Client: The target is a DUF3303 family protein from unclassified Methanomassiliicoccales, possibly just one domain of it.

Target sequence: MTYCMVTHSWKSEQYKLVARKVIEALQNLPKGTAIISSHVDARLNSAWCVYETGNPDELVSYLVKSVPEMTSQAIPVIQFFPPCADLYKMIHVMSQ

The binder is an antibody Fv, numbered sequentially along each chain.

Starting design: VH: EVQLVESGGGLVKPGGSLKLSCAASGFTFDDYNMSWVRQTPEKRLEWVAMISNDGDLKYYPDSVKGRFTISRDNAKNTLYLQMSSLRSEDTAMYYCARSYGQNSFGYWGQGTLVTVSS VL: DIQMTQSPASQSASLGESVTITCLASQTINDHLAWYQQKPGKSPQLLIYAAKYLMDGVPSRFSGSGSGTKFSFKISSLQAEDFVSYYCQQGYSDLLTFGGGTKLEIK

Structure prediction before any mutation:
Amino acid sequence: MTYCMVTHSWKSEQYKLVARKVIEALQNLPKGTAIISSHVDARLNSAWCVYETGNPDELVSYLVKSVPEMTSQAIPVIQFFPPCADLYKMIHVMSQ
Amino acid sequence: EVQLVESGGGLVKPGGSLKLSCAASGFTFDDYNMSWVRQTPEKRLEWVAMISNDGDLKYYPDSVKGRFTISRDNAKNTLYLQMSSLRSEDTAMYYCARSYGQNSFGYWGQGTLVTVSS
Amino acid sequence: DIQMTQSPASQSASLGESVTITCLASQTINDHLAWYQQKPGKSPQLLIYAAKYLMDGVPSRFSGSGSGTKFSFKISSLQAEDFVSYYCQQGYSDLLTFGGGTKLEIK
């Protein structure tokens, strides 16, 4: 299980269609995947979403197929603030 | 279940005008951007117009800009292409196409043939 | 305008072989590339969008890859119905362009 940030973009005039498809897609996420946070830019054409998943490639494929109007990319991330358990584990290991 | 049916093609002399129609069914028409794509006798595919889902944005390549006008009537689920100042190089099969993602064309009609000949 | 250079223009192959078709973009189009199949007398059909994602119902012997400026389309284990025409198309700019097409012929 890791956190990954998935970046999304779409044509802004399609934001209503994208929103409807995203809402449905989030209700049917692959097993072992959960959304942690989501931020949409004020222009309504981009989003940054953090997921917890054991398979980021499966998650991206699922999202692209569920919402073809949306471009999606994922990278692994660690929550720095507020500090998460993984960050404290990393700090502990580094202090040995 | 997505259907796109073009009509209005025919034979026209150079300098003439023609209006194409595309009747759409099987989907929520005003959710999607729509395009016209033509195929020349040499089998080249050329995009010729795109209109946003609400009709506010219209795009054309330089080859047709100023001569062709794309429009839509969302109440009638119909897409239009008004062509004027037609040239022999405009001879092609004209397809109505619905967007899918990243400006791809997920659904195409059967086409309507436009022949520009003296 | 973004120019799409598709090669080869024509290709002969036998049943069961694999073929690869290439498209080159004159500038980066990220992954905004689609592949179409066109059977004689029919309209084009979208097979692949976003460079690599197959449309529903498209056989797994079709695949796409690439990003940036160079893209490949592969058909593995050619079937008789695959000997038709194929086109790439970029959707990155608001001025959409197609490759010149590839006609696949049976030997």

Where is the site?

Consultant: It spans the target's helical Leu17, Arg20, Lys21, Val60, Ser61, Val64 and Lys65, loop residues Lys11, Glu13, Gln14, Pro68, Glu69 and Met70, and strand residue Thr71. All structures and binding effects here are computed predictions, not laboratory measurements.

Client: What does heavy-chain p.Gln102Arg, in CDR-H3, do?

Consultant: Predicted binding is essentially unchanged. Arginine keeps glutamine's hydrogen bond to target Thr71 and also packs against it, without evident benefit. The starting design remains the incumbent, the design each candidate is built on and compared with.

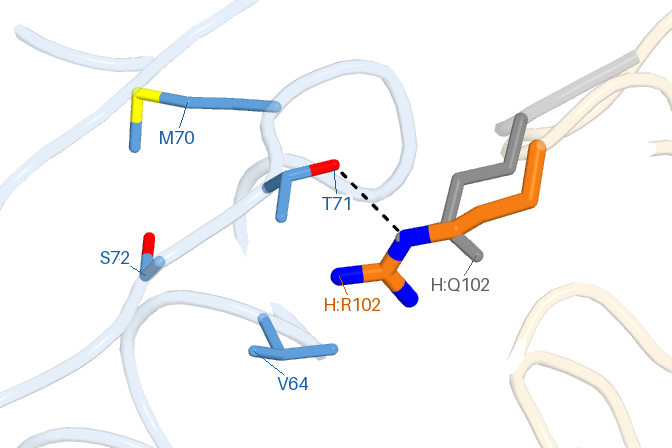
Heavy-chain p.Gln102Arg near target Met70 and Thr71, with the old side chain gray, the new one orange and target residues blue. The close-ups each come from a single predicted structure, whose polar contacts are dashed; the description keeps to bonds found in a majority of the models.

Client: And light-chain p.Tyr53Lys, in CDR-L2?

Consultant: It ranks far worse. Tyrosine lies against target Ser61 and Val64, whereas the lysine candidate has no reliable pose. A flexible cation probably replaces that broad ring poorly, especially near target Lys65.

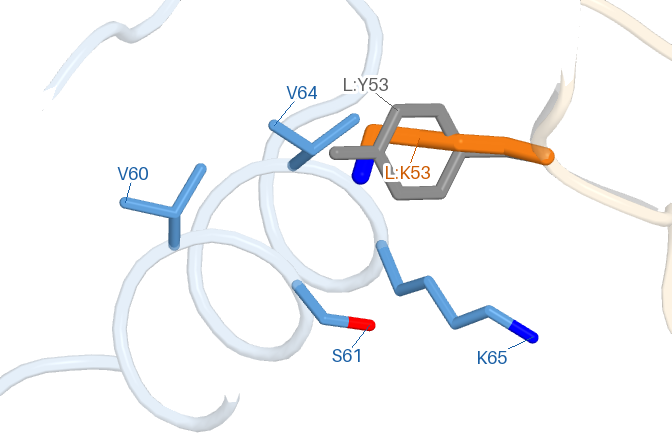
Light-chain p.Tyr53Lys, overlaid on the incumbent's pose, near target Ser61, Val64 and Lys65.

Client: What about heavy-chain p.Asn33Gln + p.Gln102Arg?

Consultant: Predicted binding is stronger, making this the incumbent. In CDR-H1, the longer Gln33 hydrogen-bonds to target Lys11, where asparagine bonded to Glu13. Heavy-chain Arg102 packs against target Thr71 without the hydrogen bond. Since arginine alone was neutral, I infer that glutamine helps, by itself or through the pairing.

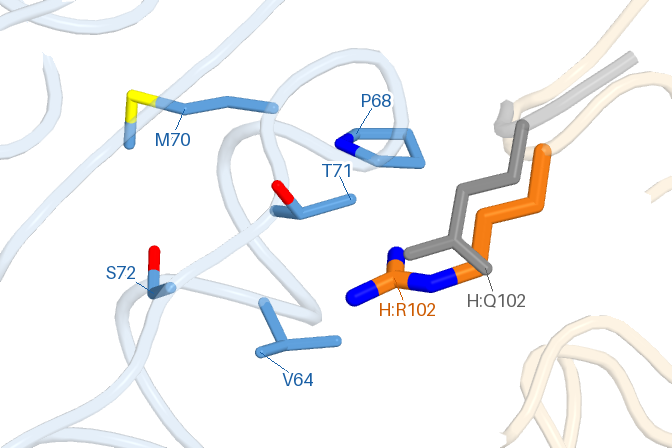
Heavy-chain p.Gln102Arg near target Pro68, Met70 and Thr71.

Client: How does heavy-chain p.Tyr32Phe + p.Ser99Arg + p.Tyr100Leu fare?

Consultant: It is computed to be highly unfavorable, and its placement is uncertain. In the incumbent, Tyr32 rests on target Leu17, while in CDR-H3 Tyr100 covers target Pro68 and Ser99 grazes target Gln14. Lost ring packing or crowding by arginine could be responsible.

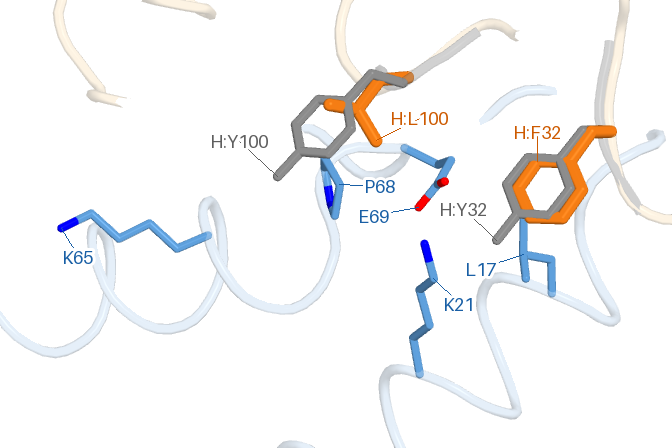
Heavy-chain p.Tyr32Phe + p.Tyr100Leu, overlaid on the incumbent's pose, near target Leu17 and Pro68.

Client: And heavy-chain p.Asp31Tyr + p.Gln33Asp, both in CDR-H1?

Consultant: Predicted binding is much weaker, with no dependable pose. Asp31 packs against target Leu17 and forms a salt bridge with Arg20, which tyrosine cannot do. Replacing Gln33, a partner of target Lys11, may also put an acid uncomfortably near target Glu13.

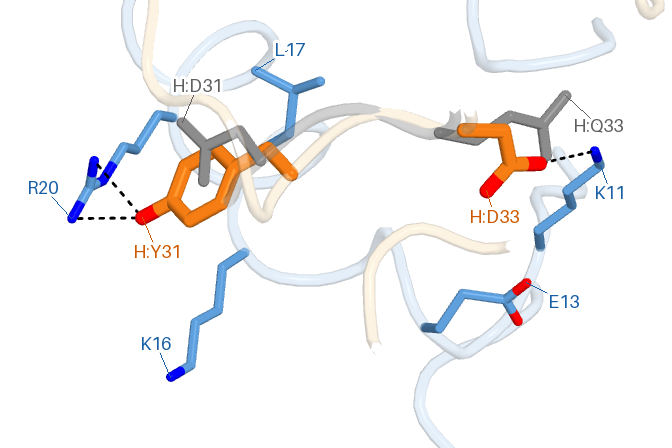
Heavy-chain p.Asp31Tyr + p.Gln33Asp near target Lys11, Glu13, Leu17 and Arg20.

Client: What of heavy-chain p.Phe105Leu with light-chain p.Tyr49Phe + p.Ser93Thr?

Consultant: The modelled interaction gets stronger, and all three substitutions enter the incumbent. Light-chain framework residue Phe49 keeps the packing on target Val64 and Pro68 but loses tyrosine's hydrogen bond to the Val64 backbone. The other positions, in CDR-H3 and CDR-L3, make no lasting target contact before or after. A nonpolar ring plausibly suits this patch, but the contacts don't explain the gain.

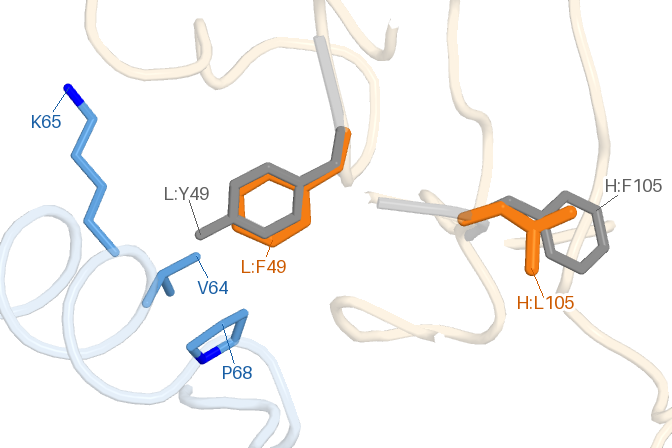
Light-chain p.Tyr49Phe and heavy-chain p.Phe105Leu, with target Val64, Lys65 and Pro68.

Client: Consider heavy-chain p.Tyr32Arg + p.Asn53Ser with light-chain p.Asp94Glu.

Consultant: That ranks far worse. Heavy-chain Arg32 still meets target Leu17 and gains a salt bridge to Glu69, but sits near the positive Lys21. In CDR-H2, position 53 still only brushes target Glu13, which heavy-chain Asp54 now approaches. Light-chain Glu94, in CDR-L3, preserves the salt bridge to target Lys11. Like-charge repulsion may outweigh the new attraction.

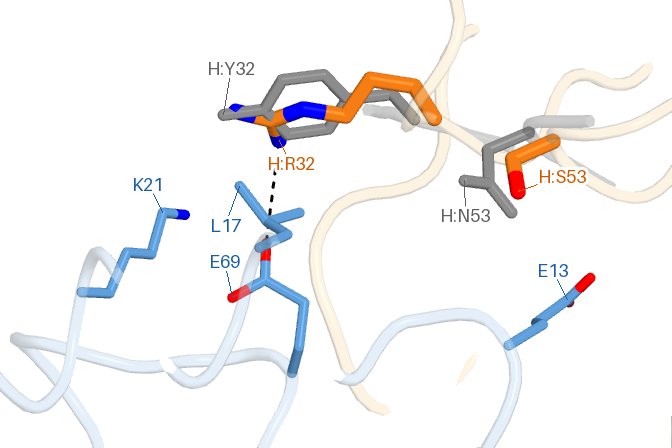
Heavy-chain p.Tyr32Arg + p.Asn53Ser near target Glu13, Leu17, Lys21 and Glu69.

Client: And light-chain p.Phe49Tyr + p.Asp94Asn?

Consultant: Predicted binding is weaker. Tyr49 retains the packing on target Val64 and Pro68 and adds a hydrogen bond to the Pro68 backbone. Asn94, however, offers target Lys11 a neutral hydrogen bond in place of a salt bridge. The lost charge is a likely cost, though it isn't isolated.

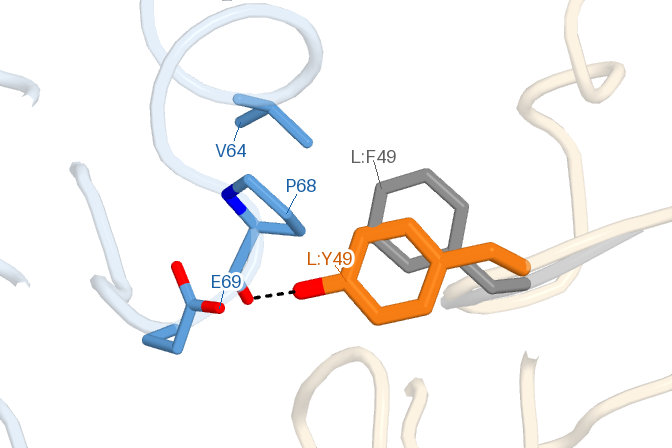
Light-chain p.Phe49Tyr near target Val64, Pro68 and Glu69.

Client: What happens with heavy-chain p.Tyr100Ser + p.Arg102Met?

Consultant: The modelled interaction gets much weaker, and no pose is trustworthy. The outgoing residues pack against target Pro68 and Thr71, respectively. Serine is probably too small to cover the proline, and methionine lacks arginine's polar tip.

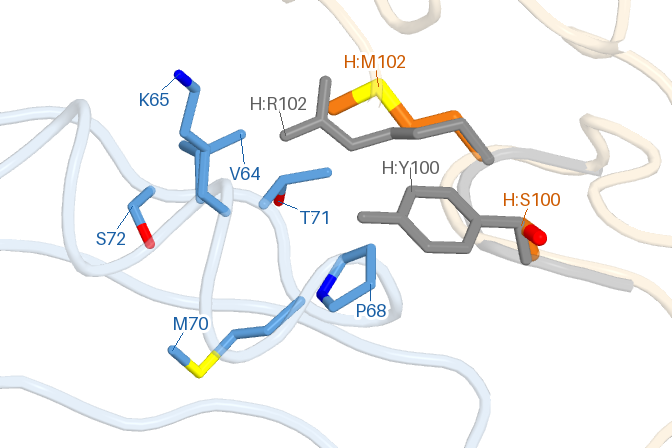
Heavy-chain p.Tyr100Ser + p.Arg102Met, overlaid on the incumbent's pose, near target Pro68 and Thr71.

Client: How about heavy-chain p.Ser99Asp?

Consultant: It is computed to be favorable and joins the incumbent. Serine skims target Gln14, and aspartate only skims Gln14 and Glu69. However, heavy-chain Arg102 now hydrogen-bonds to the backbone of target Pro68 and packs against Glu69. The benefit may therefore be indirect, through the arrangement of CDR-H3.

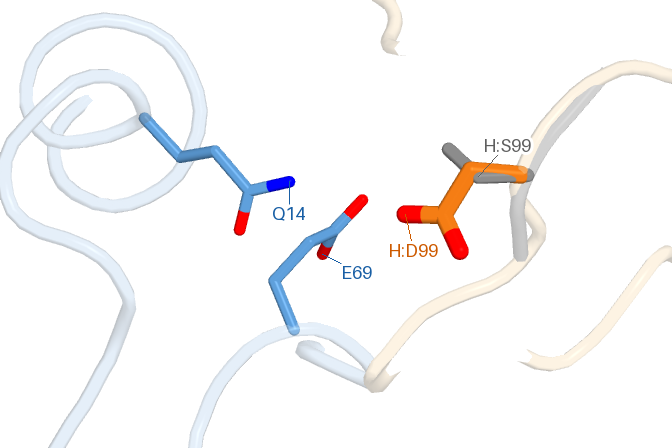
Heavy-chain p.Ser99Asp near target Gln14 and Glu69.

Client: And heavy-chain p.Leu57Val + p.Tyr100Ser?

Consultant: This candidate ranks worse. Val57, in CDR-H2, gives up leucine's faint contact with target Glu13, and Ser100 merely grazes target Pro68 and Glu69. Heavy-chain Asp99 gains a hydrogen bond to target Gln14, but heavy-chain Arg102 stops packing on Glu69. Losing the ring's cover over the proline seems the likelier cause.

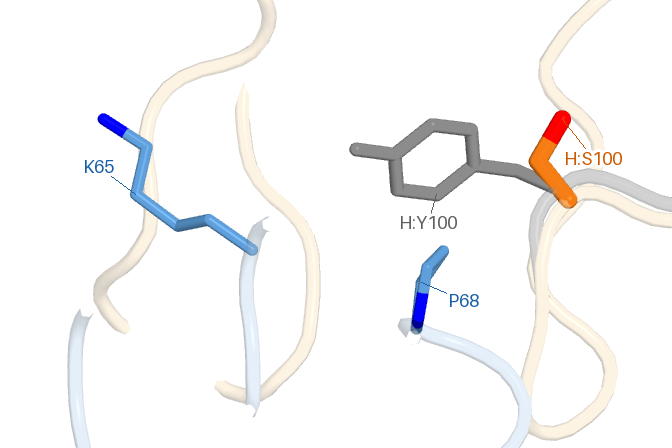
Heavy-chain p.Tyr100Ser near target Lys65 and Pro68.

Client: What about heavy-chain p.Asn53Lys with light-chain p.Asp94Trp?

Consultant: Predicted binding is far weaker, and the complex cannot be placed reliably. Asparagine has only a glancing contact with target Glu13, which lysine could in principle attract. But tryptophan removes the acid paired with target Lys11 and adds bulk, which may matter more.

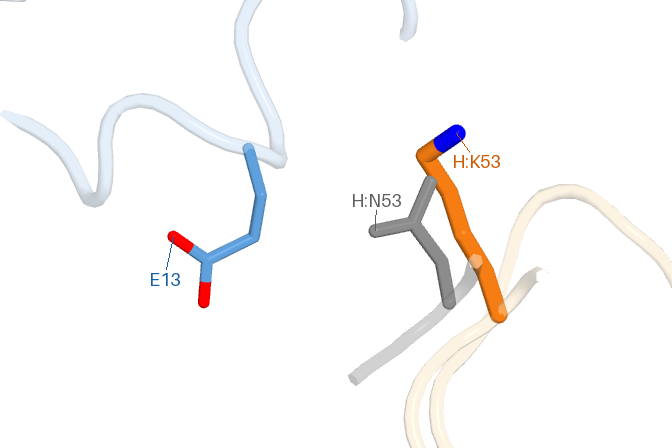
Heavy-chain p.Asn53Lys near target Glu13.

Client: And heavy-chain p.Gln33Trp?

Consultant: The modelled interaction gets weaker. Tryptophan packs on target Lys11 and Gln14 instead of hydrogen-bonding to Lys11. Heavy-chain Asp31 and Asn53 gain hydrogen bonds to target Gln14 and Glu13, respectively, while heavy-chain Arg102 loses its hold on target Pro68 and Glu69. The large ring apparently shifts the fit, and the new contacts don't compensate.

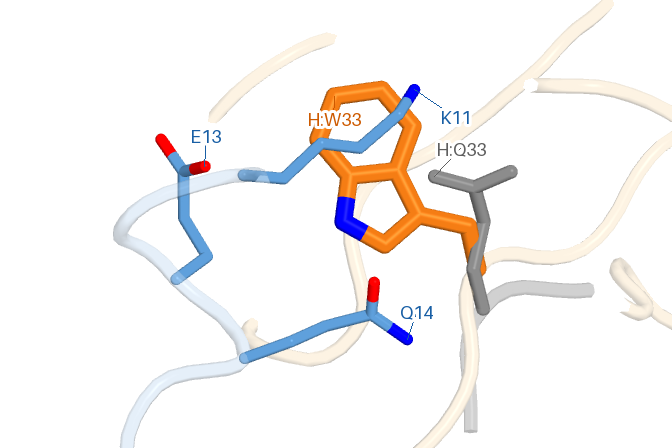
Heavy-chain p.Gln33Trp near target Lys11, Glu13 and Gln14.

Client: How does heavy-chain p.Tyr100Glu + p.Asn103Trp compare?

Consultant: It ranks much worse, without a credible pose. These CDR-H3 substitutions remove the ring on target Pro68 and the amide that hydrogen-bonds to target Lys11. Glutamate might also repel target Glu69, and tryptophan cannot accept lysine's hydrogen bond as asparagine does.

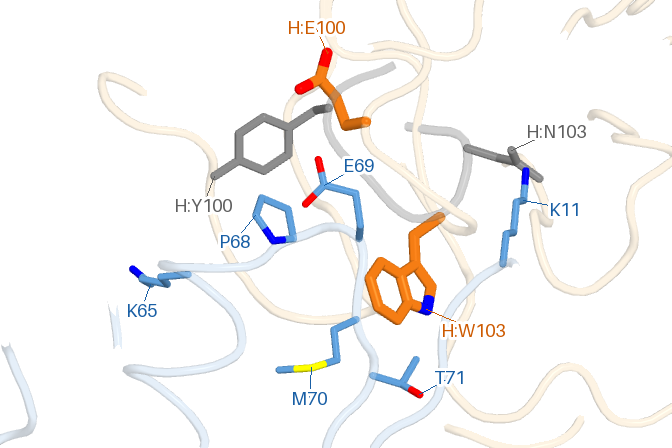
Heavy-chain p.Tyr100Glu + p.Asn103Trp near target Lys11, Pro68 and Glu69.

Client: What does heavy-chain p.Asp31Glu do?

Consultant: It ranks about level, so the incumbent keeps aspartate. Glutamate preserves both the packing on target Leu17 and the salt bridge to Arg20, and heavy-chain Asn53 gains a hydrogen bond to the backbone of target Glu13. Either acid's length seems acceptable.

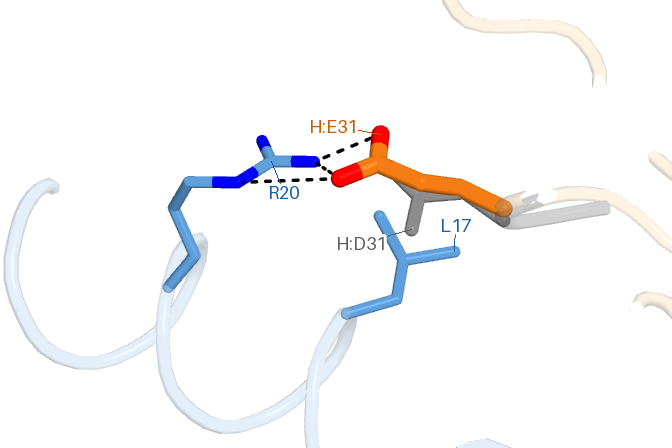
Heavy-chain p.Asp31Glu near target Leu17 and Arg20.

Client: And heavy-chain p.Asp31Trp with light-chain p.Tyr53Asp?

Consultant: The pair is computed to be very unfavorable, leaving the pose unresolved. Tryptophan cannot form the salt bridge to target Arg20, and aspartate likely cannot match tyrosine's spread across target Ser61, Val64 and Lys65. Either loss could contribute.

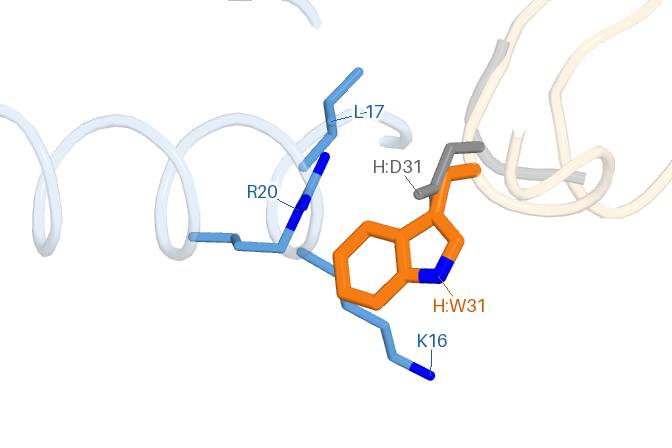
Heavy-chain p.Asp31Trp near target Lys16, Leu17 and Arg20.

Client: Consider heavy-chain p.Asp99Gln + p.Tyr100Ile with light-chain p.Asp94Leu.

Consultant: Predicted binding is much weaker, with no convincing placement. The candidate gives up the acid beside target Gln14 and Glu69, the ring on Pro68 and the salt bridge to Lys11. Branched hydrocarbons supply neither a flat face nor a charge, but the causes can't be separated.

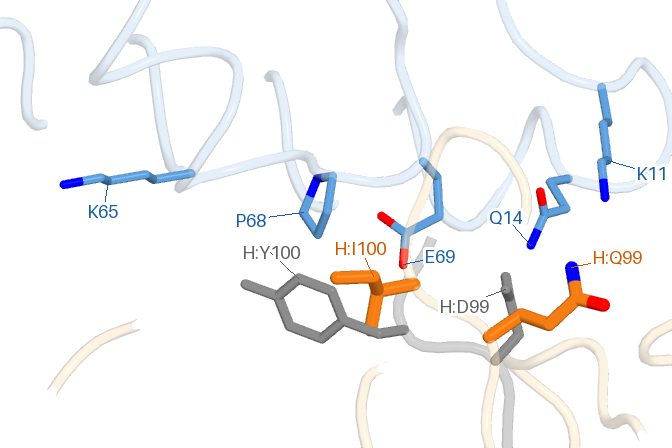
Heavy-chain p.Asp99Gln + p.Tyr100Ile near target Gln14, Pro68 and Glu69.

Client: What about heavy-chain p.Asn53Lys + p.Asp99Gln + p.Gly101Ser?

Consultant: The modelled interaction gets far weaker, and the pose is uncertain. The outgoing residues touch the target only lightly: Asn53 at Glu13, Asp99 at Gln14 and Glu69, and Gly101 at Pro68 and Glu69. Those contacts explain little, though replacing glycine or aspartate might reshape CDR-H3.

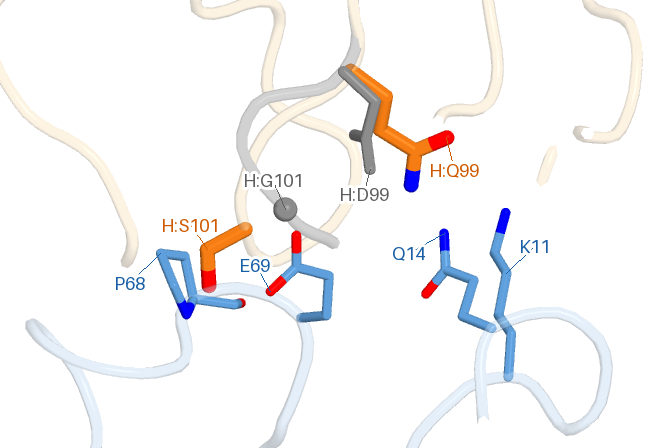
Heavy-chain p.Asp99Gln + p.Gly101Ser, overlaid on the incumbent's pose, near target Gln14, Pro68 and Glu69.

Client: Which design comes out best overall?

Consultant: The one carrying heavy-chain p.Asn33Gln + p.Ser99Asp + p.Gln102Arg + p.Phe105Leu and light-chain p.Tyr49Phe + p.Ser93Thr. It ranks far better than the start, and its interface is predicted with confidence.

Final design: VH: EVQLVESGGGLVKPGGSLKLSCAASGFTFDDYQMSWVRQTPEKRLEWVAMISNDGDLKYYPDSVKGRFTISRDNAKNTLYLQMSSLRSEDTAMYYCARDYGRNSLGYWGQGTLVTVSS VL: DIQMTQSPASQSASLGESVTITCLASQTINDHLAWYQQKPGKSPQLLIFAAKYLMDGVPSRFSGSGSGTKFSFKISSLQAEDFVSYYCQQGYTDLLTFGGGTKLEIK

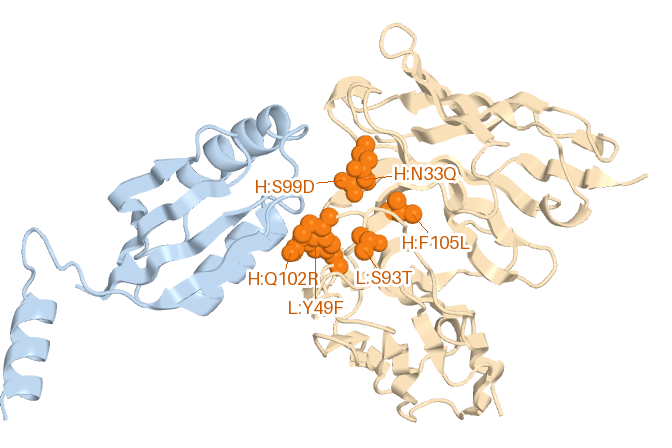
The whole final complex, with the target pale blue, the binder pale orange and side chains that differ from the start as orange spheres.

Client: So what does this target want from a binder?

Consultant: The predictions favor polar partners around target Lys11: amides at heavy-chain 33 and 103, and aspartate at light-chain 94. Target Arg20 suits either acid at heavy-chain 31.

Aromatic rings carry much of the packing: heavy-chain Tyr32 on target Leu17, heavy-chain Tyr100 on Pro68, light-chain Phe49 on Val64 and Pro68, and light-chain Tyr53 across Ser61, Val64 and Lys65. Heavy-chain Arg102 engages target Pro68, Glu69 and Thr71, apparently helped by heavy-chain Asp99.

The predictions argue against lysine at light-chain 53 and tryptophan at heavy-chain 33. Less certainly, because those substitutions came in combinations, they disfavor removing the salt-bridging acids, replacing the ring at heavy-chain 100, and placing a positive charge near target Lys21.